# Fitting an antibody to a CENP-V/GFA domain

The surface this antibody Fv comes to cover is a patchwork of helices, strands and loops, with charged side chains lying among hydrophobic ones. It belongs to a CENP-V/GFA domain-containing protein from leotiomyceta. All structures and binding effects here are computed, and none is measured.

The target sequence: MQVGGCSIESVTTTTGSCLCNACTYAYTGSPALKAICHCISCRKISGGSNTVNYAVPEGNFSVTGGSPKSFSKDHEYGMVLTVFFCPDCGSTLWKEATAEQLKGFKLVQAGTLTESEKLDDGVDAEFYTTTRVPWLVALSGVDKRAEF

The starting antibody: VH: QVQLQQSDAELVKPGASVKISCKASGYTSNNFFDHWAKQKPEQGLEWIGYINPKNGKAKYNEKFKGKATLTADKSSSTAYMQLNSLTSEDSAVYFCKRENTEHWGQGTTLTVSS VL: DIQMTQSPASLSVSVGETVTITCRASENTYGFLAWYQQKQGKSPQLLVYAANQLADGVPSRFSGSGSGTQYSLKINSLQSEDFGSYYCQHALSPPFTFGGGTRLEIK

Predicted complex (target, then binder):
């Protein structure tokens, strides 16, 4: 029988990869923000209704394998969005944006996390809610913003 | 490095308008927004708004809607802020800042005096 | 709008002391927070972004911390060039409001 629990705080490492595993990344600690973005650019990036973004401080993030390729495009709301993806399989791994508020963050695409169950914890916020598809119900108990 | 040069200090009468300029030099990209802030003595800094120089679209702090109008000329890498219907409450130093730079413009002092 | 409450408003300290300046946000800003230094007669300069990331060229005696609604700037072993005014600014969503400022003076 274990005598008394001992809780040791540790820095966690989270890993992720593209579909073919050629490109991999890791980050330490927790994301500063977990957010769903409903903007039109995010629909095209995901090929779905939105993206799920984990804003990770750039100092905590590293590429651990492969050589992701990038593509930049003007965002419909006035920022430049750069996506980083696997050149072999096309999976988008993270994004960066020129908006001042996003300086210093990598917007990790949560669907590429190695431990898929990390998405079960939910998100903190929804952004660009004016373009949420009407058949998706707004999440209860999260921050909602029309723009970022 | 990008450097921001603002127009000279202005002394104007109440009710007038003024247009402050902010010219970027060095390597620069039209992909970064220009922000504007107001600083009155003893009252600190207030964010006025930003403008996207590529498409000319601006976002304003509600306090400054109707007071400030932001524009940009991408061919000259110059942003402008027009202040209308000036009162003594508009007397301040006004700064511009381009995103992803660590330096602000040097400031433009506006004095509104009757 | 998100209000930023900065304290103290002013502080008289000696070279070599350690100082902590705080900002409280009226809403969670999720670490989207910057700190600026402004020397008298000059424009502000970025010290910290993303709550805890030092801007290029900023000495390691400066550090930022905090999350949620509570943020701090710490200056270890003050140098004579560190006196001036300090401002926080949130960067979550417009308007990007500033704290009221902290004037750091030589005692």
């Amino acid at each position: 029988m274990q005598v008394g629990g001992c809780s040791i705080e540790s820095v966690t490492t989270t890993t992720g990869s593209c579909l073919c595993n050629a490109c991999t990344y890791a980050y330490t600690g927790s994301p500063a923000l977990k957010a769903i973005c409903h903007c039109i650019s995010c629909r095209k990036i995901s090929g779905g209704s939105n993206t799920v973004n984990y804003a990770v401080p750039e100092g905590n993030f590293s590429v651990t394998g492969g050589s992701p390729k990038s593509f930049s495009k003007d965002h419909e709301y006035g920022m430049v969005l750069t996506v980083f993806f696997c050149p072999d399989c096309g999976s988008t791994l993270w994004k960066e944006a020129t908006a001042e508020q996003l300086k210093g963050f990598k917007l990790v695409q949560a669907g590429t996390l190695t431990e898929s169950e990390k998405l079960d914890d939910g998100v903190d916020a929804e952004f660009y809610t004016t373009t949420r598809v009407p058949w998706l119900v707004a999440l209860s108990g999260v921050d909602k913003r029309a723009e970022f | 490095q990008v450097q921001l040069q603002q127009s000279d200090a202005e002394l104007v009468k109440p009710g007038a308008s003024v247009k402050i300029s902010c010219k970027a030099s060095g390597y620069t990209s039209n992909n970064f927004f220009d922000h504007w802030a107001k600083q009155k003595p003893e009252q600190g800094l207030e964010w006025i708004g930003y403008i996207n120089p590529k498409n000319g679209k601006a976002k304003y702090n509600e306090k400054f809607k109707g007071k400030a109008t932001l524009t940009a000329d991408k061919s000259s890498s110059t942003a402008y802020m027009q202040l209308n219907s000036l009162t003594s409450e508009d007397s301040a130093v006004y700064f511009c800042k381009r995103e992803n730079t660590e330096h602000w413009g040097q400031g433009t002092t506006l004095t509104v005096s009757s | 709008d998100i209000q930023m409450t900065q304290s103290p408003a002013s502080l008289s300290v000696s070279v070599g002391e350690t100082v902590t300046i705080t900002c409280r946000a009226s809403e969670n800003t999720y670490g989207f927070l910057a700190w600026y230094q402004q020397k008298q007669g000059k424009s502000p300069q970025l010290l910290v972004y993303a709550a805890n990331q030092l801007a290029d060229g900023v000495p390691s005696r400066f550090s930022g911390s905090g999350s949620g609604t509570q943020y701090s700037l710490k200056i270890n072993s003050l140098q004579s060039e560190d006196f001036g005014s300090y401002y926080c600014q949130h960067a979550l969503s417009p308007p990007f409001t500033f704290g009221g400022g902290t004037r750091l003076e030589i005692k």

Antibody residues carry H: for the heavy chain or L: for the light, while target residues have no prefix. Numbering runs sequentially along each chain, with no antibody scheme. Each candidate is compared with the parent, the best design so far.

## L:Tyr30Asn and L:Tyr49Thr

The starting antibody cannot be placed reliably on the target, so neither tyrosine, in CDR-L1 or the framework, has known contacts. Does replacing them gain or lose predicted affinity?

It loses predicted affinity. The placement stays uncertain, leaving no contacts to explain why, and the parent is kept.

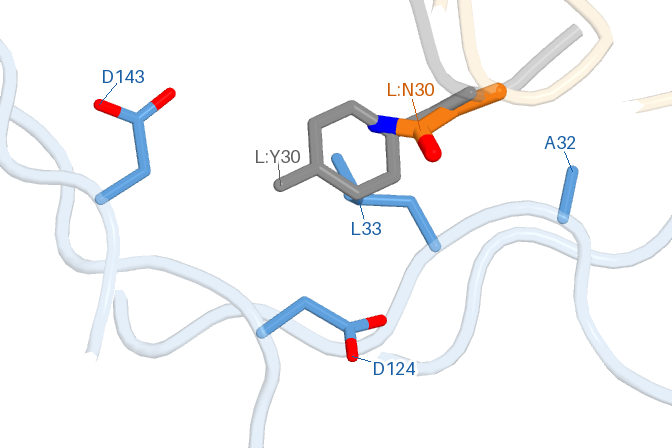
L:Tyr30Asn with Ala32, Leu33 and Asp124, showing the old side chain in gray, the new one in orange and target residues in blue. Dashes in these pictures mark polar contacts in a single prediction; some don't hold up in repeat predictions, and the text doesn't count them.

## H:Asn100Pro, L:Gly31Arg, L:Phe32Glu and L:Tyr49Gly

These positions in CDR-H3, CDR-L1 and the light framework also lack known partners. Briefly, what do the mutations do to modelled binding?

They impair it and are dropped. Again no dependable complex emerges to suggest a cause.

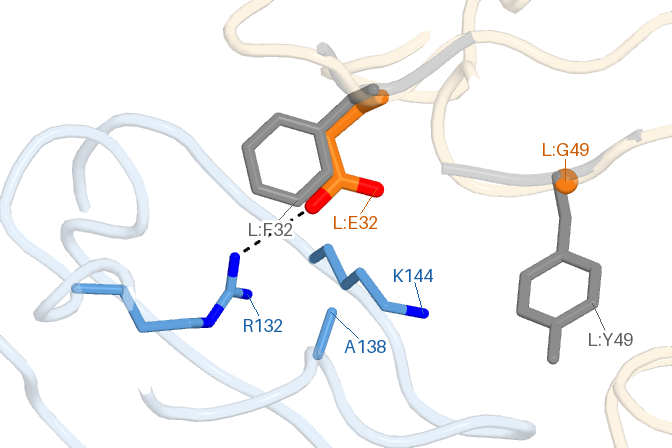
L:Phe32Glu and L:Tyr49Gly with Arg132, Ala138 and Lys144, the old binder laid onto the new pose.

## H:Phe32Asn, H:Glu99Tyr, L:Tyr49Asn and L:Leu92Phe

This candidate alters CDR-H1, CDR-H3, CDR-L3 and the light framework, still without contacts to go on. Should we expect an improvement?

No, expect a decline. The binding position remains unresolved, so the loss goes unexplained and the starting design stays.

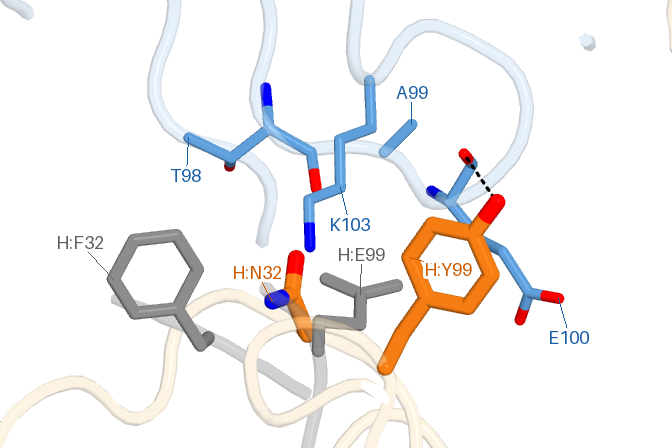
H:Glu99Tyr and H:Phe32Asn with Thr98, Ala99, Glu100 and Lys103.

## H:Phe33Lys, L:Ala91Val and L:Leu92Tyr

Suppose CDR-H1 acquires a positive charge and CDR-L3 larger side chains, all at positions with no established contacts. What happens to predicted binding?

It increases greatly, and this candidate becomes the parent. A well-defined complex appears, with H:Lys33 hydrogen bonding to the Tyr77 backbone and L:Val91 resting against Glu100 and Gln101. L:Tyr92 lies against Phe127 and hydrogen bonds to Asp143.

Tyrosine plausibly suits that spot because it offers a ring to the aromatic neighbor and a hydroxyl to the acid. The mutations arrive together, however, so they share the credit.

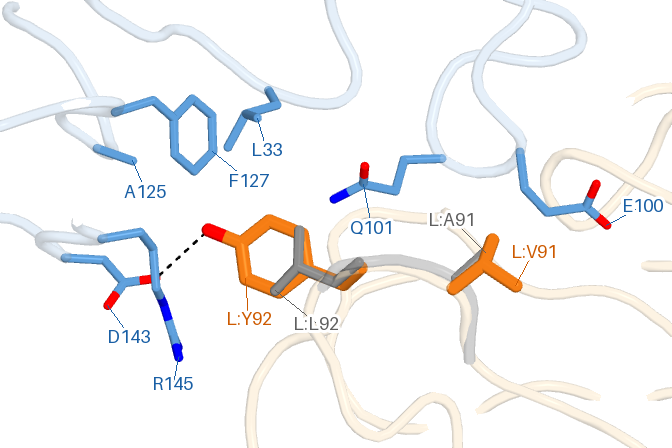
L:Leu92Tyr and L:Ala91Val with Glu100, Gln101, Phe127 and Asp143.

## H:Phe32Val, H:Asn100Leu and L:Phe32Leu

H:Phe32 and H:Asn100 both touch Thr98, while L:Phe32 sits against Leu33, Gln101 and Phe105. Does making them all aliphatic reduce predicted binding?

No, it roughly holds, and the parent stays. H:Val32 only grazes Gly78, H:Leu100 meets Thr98 and Ala99, and L:Leu32 keeps Gln101 and Phe105 while trading Leu33 for Phe148. Similar packing seems achievable without the rings.

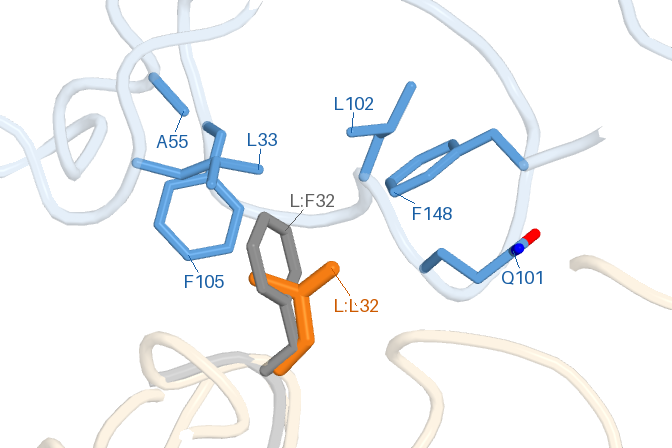
L:Phe32Leu with Leu33, Gln101, Phe105 and Phe148.

## H:Ser29Phe, H:Asn31His and L:Phe32Tyr

H:Ser29 has no lasting contact, H:Asn31 brushes Gly78, and L:Phe32 touches Leu33, Gln101 and Phe105. Is this candidate predicted to gain or lose affinity?

It is predicted to lose affinity and is set aside. Yet H:His31 hydrogen bonds to Asp74 and touches Val80, and L:Tyr32 adds Phe148 to the old partners. H:Phe29 finds nothing steady. The contacts do not explain the decline, a reminder that a busier interface need not be a better one.

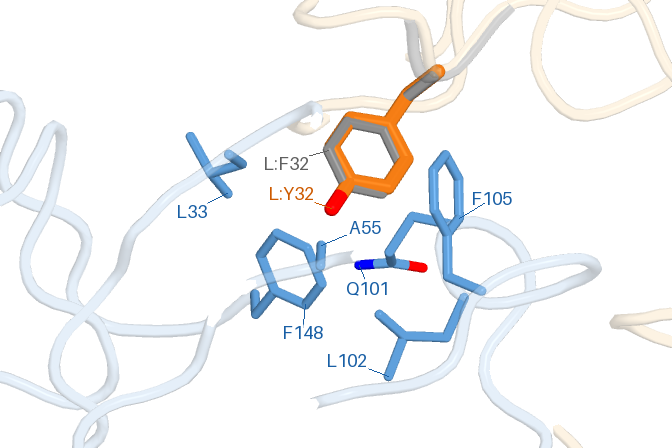
L:Phe32Tyr with Leu33, Gln101, Phe105 and Phe148.

## H:Asn52Phe, L:Phe32Leu, L:Ala50Leu and L:Tyr92Ile

In CDR-H2, H:Asn52 hydrogen bonds to the Glu76 backbone. L:Phe32 and L:Ala50, in CDR-L2, both touch Phe105, and L:Tyr92 engages Phe127 and Asp143. In short, what is the modelled effect on binding?

Binding is severely impaired in the model, which no longer settles on a complex, so the parent stays. The new side chains at H:52 and L:92 cannot form the old hydrogen bonds, and leucine at L:50 may crowd Phe105. Any of these could contribute.

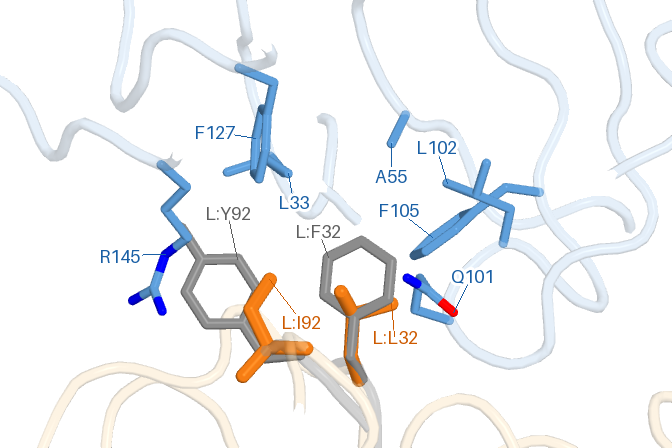
L:Phe32Leu and L:Tyr92Ile with Leu33, Phe105, Phe127 and Arg145.

## L:Phe32Leu, L:Ala50Leu and L:Val91Gln

L:Phe32 and L:Ala50 share Phe105 as a partner, and L:Val91 lies against Glu100 and Gln101. With these mutations, should we expect a better binder?

No, expect a steep decline. The docking again becomes uncertain, and the candidate is dropped. L:Ala50Leu is common to this collapse and the previous one, whereas L:Phe32Leu also occurs in a tolerated set. That suggests limited room at L:50, though the longer, polar L:Gln91 may also fit poorly.

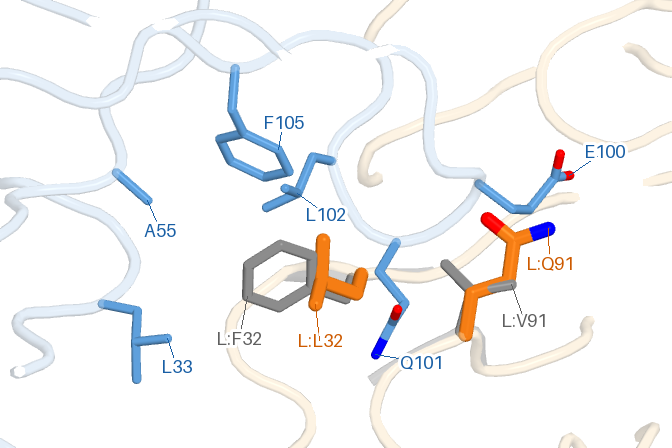
L:Phe32Leu and L:Val91Gln with Leu33, Glu100, Gln101 and Phe105, the variant laid onto the earlier design's pose.

## H:Ser29Leu, H:Phe32Leu, H:Asn55Met and H:Asn100Asp

H:Ser29 has no steady partner, H:Phe32 and H:Asn100 touch Thr98, and H:Asn55 hydrogen bonds to the Glu76 backbone. What happens to computed binding when all of them change?

It decreases, so the parent remains. H:Leu32 meets Met79, and H:Met55 touches Glu76 without the hydrogen bond. Neither H:Leu29 nor H:Asp100 holds a contact. The lost bond and an added acid near Glu100 may outweigh a new salt bridge from H:Glu102 to Lys103.

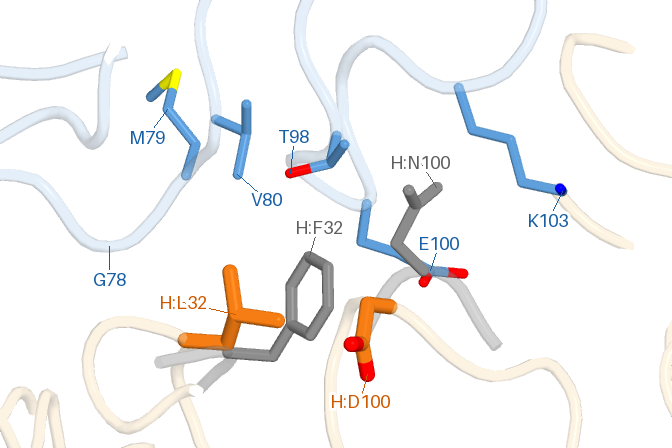
H:Phe32Leu and H:Asn100Asp with Met79, Thr98, Glu100 and Lys103.

## H:Phe32Leu, L:Val91Leu and L:Phe96His

H:Phe32 touches Thr98, L:Val91 touches Glu100 and Gln101, and L:Phe96 skims Gln101. Do these mutations weaken predicted binding?

No, it stays about level, and the parent is retained. The light-chain replacements keep their predecessors' contacts, H:Leu32 lightly brushes Thr98 and Gly78 through Val80, and H:Tyr50 gains a hydrogen bond to Glu147. L:91 apparently accepts a slightly larger aliphatic side chain.

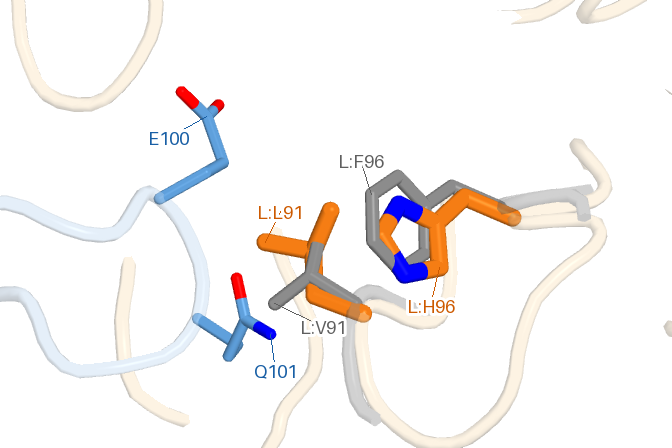
L:Val91Leu and L:Phe96His with Glu100 and Gln101.

## H:Asn52Gln, H:Asn100Phe, L:Glu27Asn and L:Phe32Trp

H:Asn52 bonds to the Glu76 backbone, H:Asn100 touches Thr98, L:Glu27 forms a salt bridge with Arg145, and L:Phe32 meets Leu33, Gln101 and Phe105. Does the candidate gain or lose modelled affinity?

It loses a great deal of modelled affinity and is discarded. No reliable complex survives. The bulky new rings may not fit, and asparagine cannot keep the salt bridge, but these effects cannot be separated.

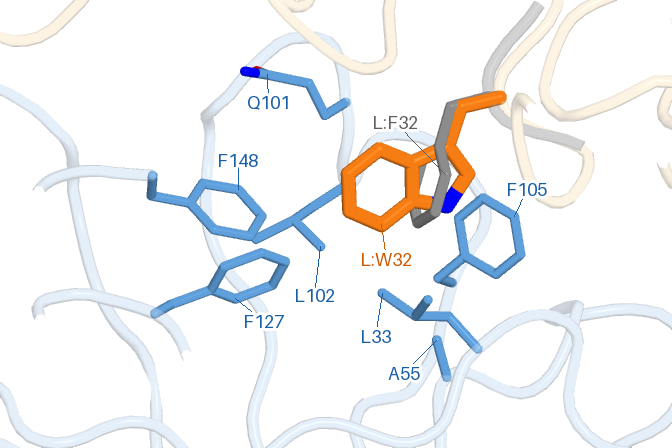
L:Phe32Trp with Leu33, Gln101, Phe105 and Phe148.

## H:Asn52Ile and H:Glu99Asp

H:Asn52 has its bond to the Glu76 backbone. H:Glu99 touches Ala99 and Glu100 and bonds to the latter's backbone, with the acids close together. Briefly, how does predicted binding respond?

It improves greatly, giving a new parent. H:Ile52 nestles against Tyr77 and Gly78, while H:Asp99 stays beside Glu100 with the like charges still close. H:Lys33 and the L:Val91 backbone gain hydrogen bonds to Gln101, and H:Tyr50 gains one to Glu147. H:Phe32 leaves Thr98, and L:Ser93 loses a bond to Arg145.

Compact hydrophobic packing on Tyr77 may be worth more than the old hydrogen bond, and the shorter acid may let the surfaces settle together. Neither mutation is tested alone.

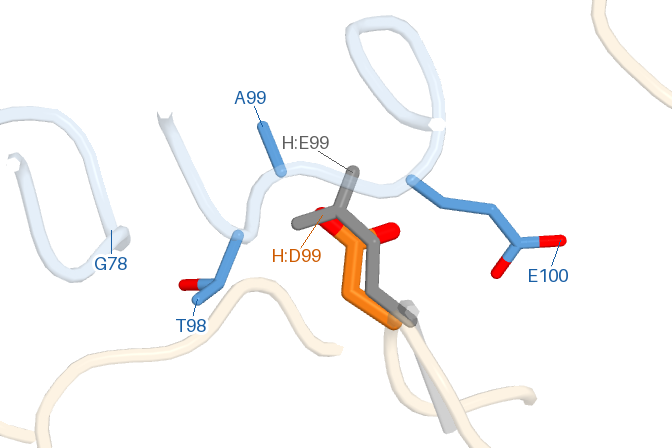
H:Glu99Asp with Thr98, Ala99 and Glu100.

## H:Asn30Thr and L:Gly31Glu

H:Asn30 only grazes Asp74, as L:Gly31 does Phe105. If we introduce these mutations, should we expect an improvement?

No, expect no meaningful change, so the parent stands. H:Thr30 has no steady partner, and L:Glu31 reaches Ala32. L:Gln53 gains a hydrogen bond to the Gly104 backbone, and the L:Tyr92 backbone gains one to Gln101. The mutated positions seem peripheral.

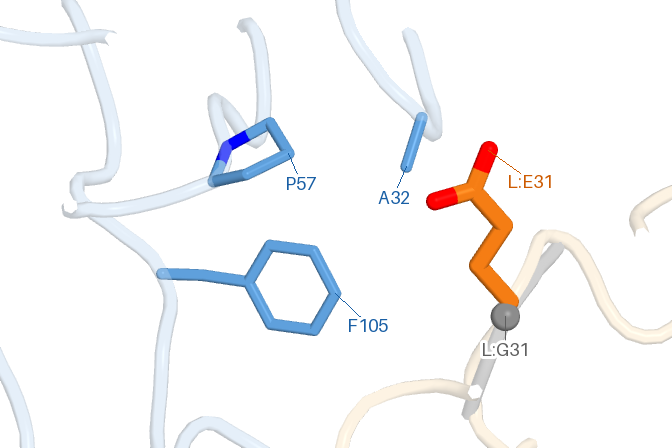
L:Gly31Glu with Ala32, Pro57 and Phe105.

## L:Gly31Glu, L:Phe32Met, L:Gln53Ser and L:Pro94Tyr

In this parent, L:Gly31 brushes Phe105, and L:Phe32 touches Leu33, Phe105 and Phe148. L:Gln53 has no lasting contact, and L:Pro94 skims Glu147 and Phe148. What happens to computed binding with these replaced?

It increases, and the candidate becomes the parent. L:Met32 fits against Leu33, Gln101 and Phe105, L:Tyr94 hydrogen bonds to Gln101, L:Glu31 touches Ala32, and L:Ser53 stays free. The L:Tyr92 backbone now bonds to Arg145, although the L:Glu27 salt bridge goes, along with the bonds from H:Lys33 and L:Val91 to Gln101.

Since L:Gly31Glu also appears in a neutral pair, the flexible methionine and the far-reaching tyrosine are likelier contributors, though neither is isolated.

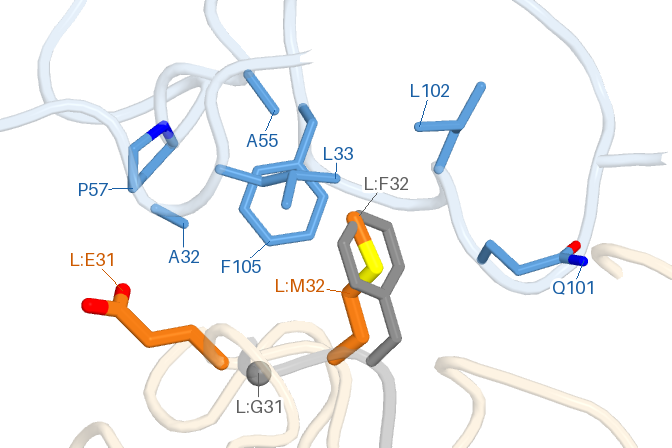
L:Phe32Met and L:Gly31Glu with Ala32, Leu33, Gln101 and Phe105.

## H:Phe32Val and L:Glu31Thr

H:Phe32 now just brushes Gly78, and L:Glu31 rests on Ala32. Does shrinking both reduce predicted binding?

No, it holds about steady, and the parent is kept. H:Val32 still grazes Gly78, and L:Thr31 lightly touches Ala32 and Phe105. A new salt bridge from H:Lys59 to Glu147 may offset the contacts lost between L:Tyr92 and Arg145 and between H:Asp99 and Ala99.

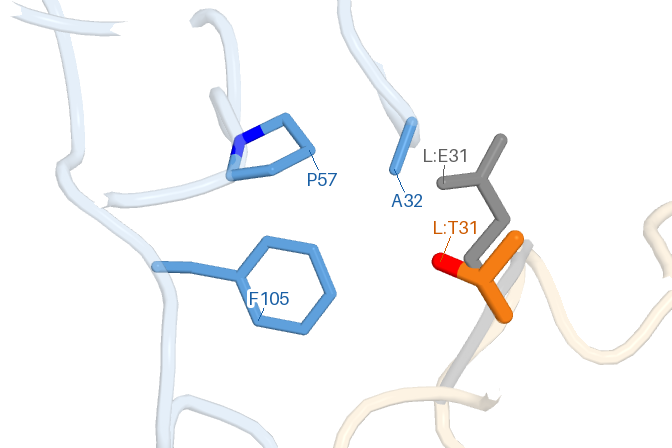
L:Glu31Thr with Ala32, Pro57 and Phe105.

## H:Lys33Tyr, H:Asn100Ser, H:Thr101Ser and L:Val91Tyr

H:Lys33 bonds to the Tyr77 backbone, and H:Asn100 touches Thr98, Ala99 and Lys103. L:Val91 rests on Glu100, which H:Thr101 brushes. Is affinity predicted to rise or fall?

It is predicted to fall sharply, and the parent stays. H:Tyr33 only skims Tyr77 and Met79, H:Ser100 touches Glu100 and Lys103, and H:Ser101 has no steady contact. L:Tyr91 meets Gln101 and bonds to the Lys103 backbone. H:His35 gains a bond to Glu100, but H:Asn31 loses its hold on Asp74 and the Met79 backbone. Losing the lysine's bond and adding bulky rings may unseat the heavy-chain loops.

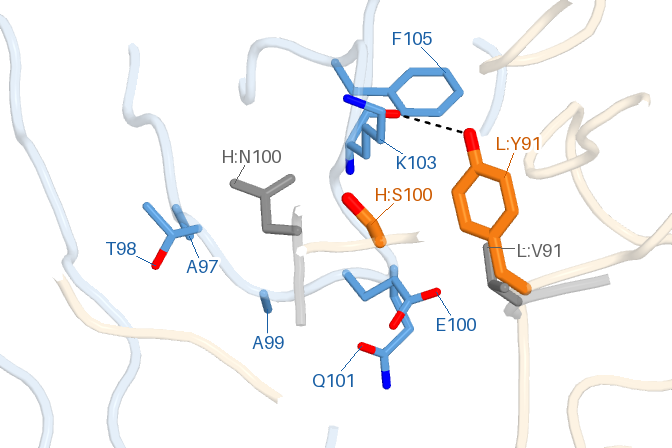
H:Asn100Ser and L:Val91Tyr with Thr98, Glu100, Gln101 and Lys103.

## What the predictions favor

The best design carries H:Phe33Lys, H:Asn52Ile, H:Glu99Asp, L:Gly31Glu, L:Phe32Met, L:Gln53Ser, L:Ala91Val, L:Leu92Tyr and L:Pro94Tyr. It is predicted to bind far better than the start, through a confidently modelled interface.

Its sequence: VH: QVQLQQSDAELVKPGASVKISCKASGYTSNNFKDHWAKQKPEQGLEWIGYIIPKNGKAKYNEKFKGKATLTADKSSSTAYMQLNSLTSEDSAVYFCKRDNTEHWGQGTTLTVSS VL: DIQMTQSPASLSVSVGETVTITCRASENTYEMLAWYQQKQGKSPQLLVYAANSLADGVPSRFSGSGSGTQYSLKINSLQSEDFGSYYCQHVYSYPFTFGGGTRLEIK

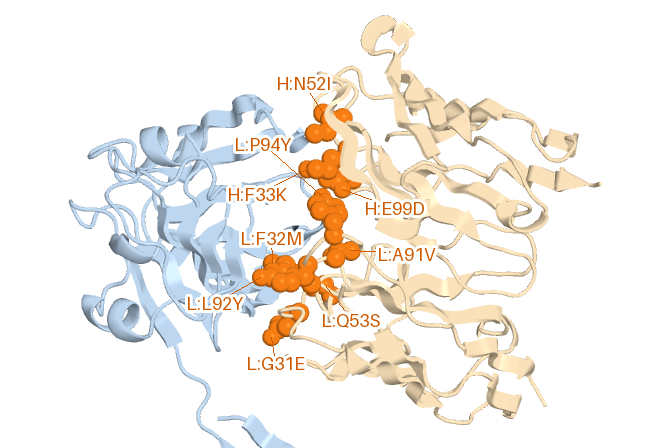
The whole final complex, with the target pale blue, the binder pale orange and side chains that differ from the start as orange spheres.

Along the target's Asp74 to Met79 stretch, the predictions favor polar side chains that bond to backbone: H:Asn31, H:Lys33 and H:Asn55. H:Ile52 supplies compact packing against Tyr77, and H:Lys54 pairs with Asp74. Around Glu100 and Gln101, they favor the H:Lys97 salt bridge, the short H:Asp99 with H:Asn100 beside it, a modest aliphatic residue at L:91 and a hydrogen-bonding tyrosine at L:94.

The Leu33 and Phe105 patch suits a medium-sized hydrophobic residue at L:32 and a small one at L:50. Tyrosines complete the interface, with L:Tyr30 against Leu33, L:Tyr49 bonding to Glu58 and L:Tyr92 bonding to Asp143. H:32 and L:31 appear more forgiving.

The predictions discourage rings at H:33, H:52 and L:91, tryptophan at L:32, leucine at L:50, and removing the hydrogen-bonding side chains at H:55 or L:92. Each warning comes from mutations made in combination, so it applies most firmly to the sets tried.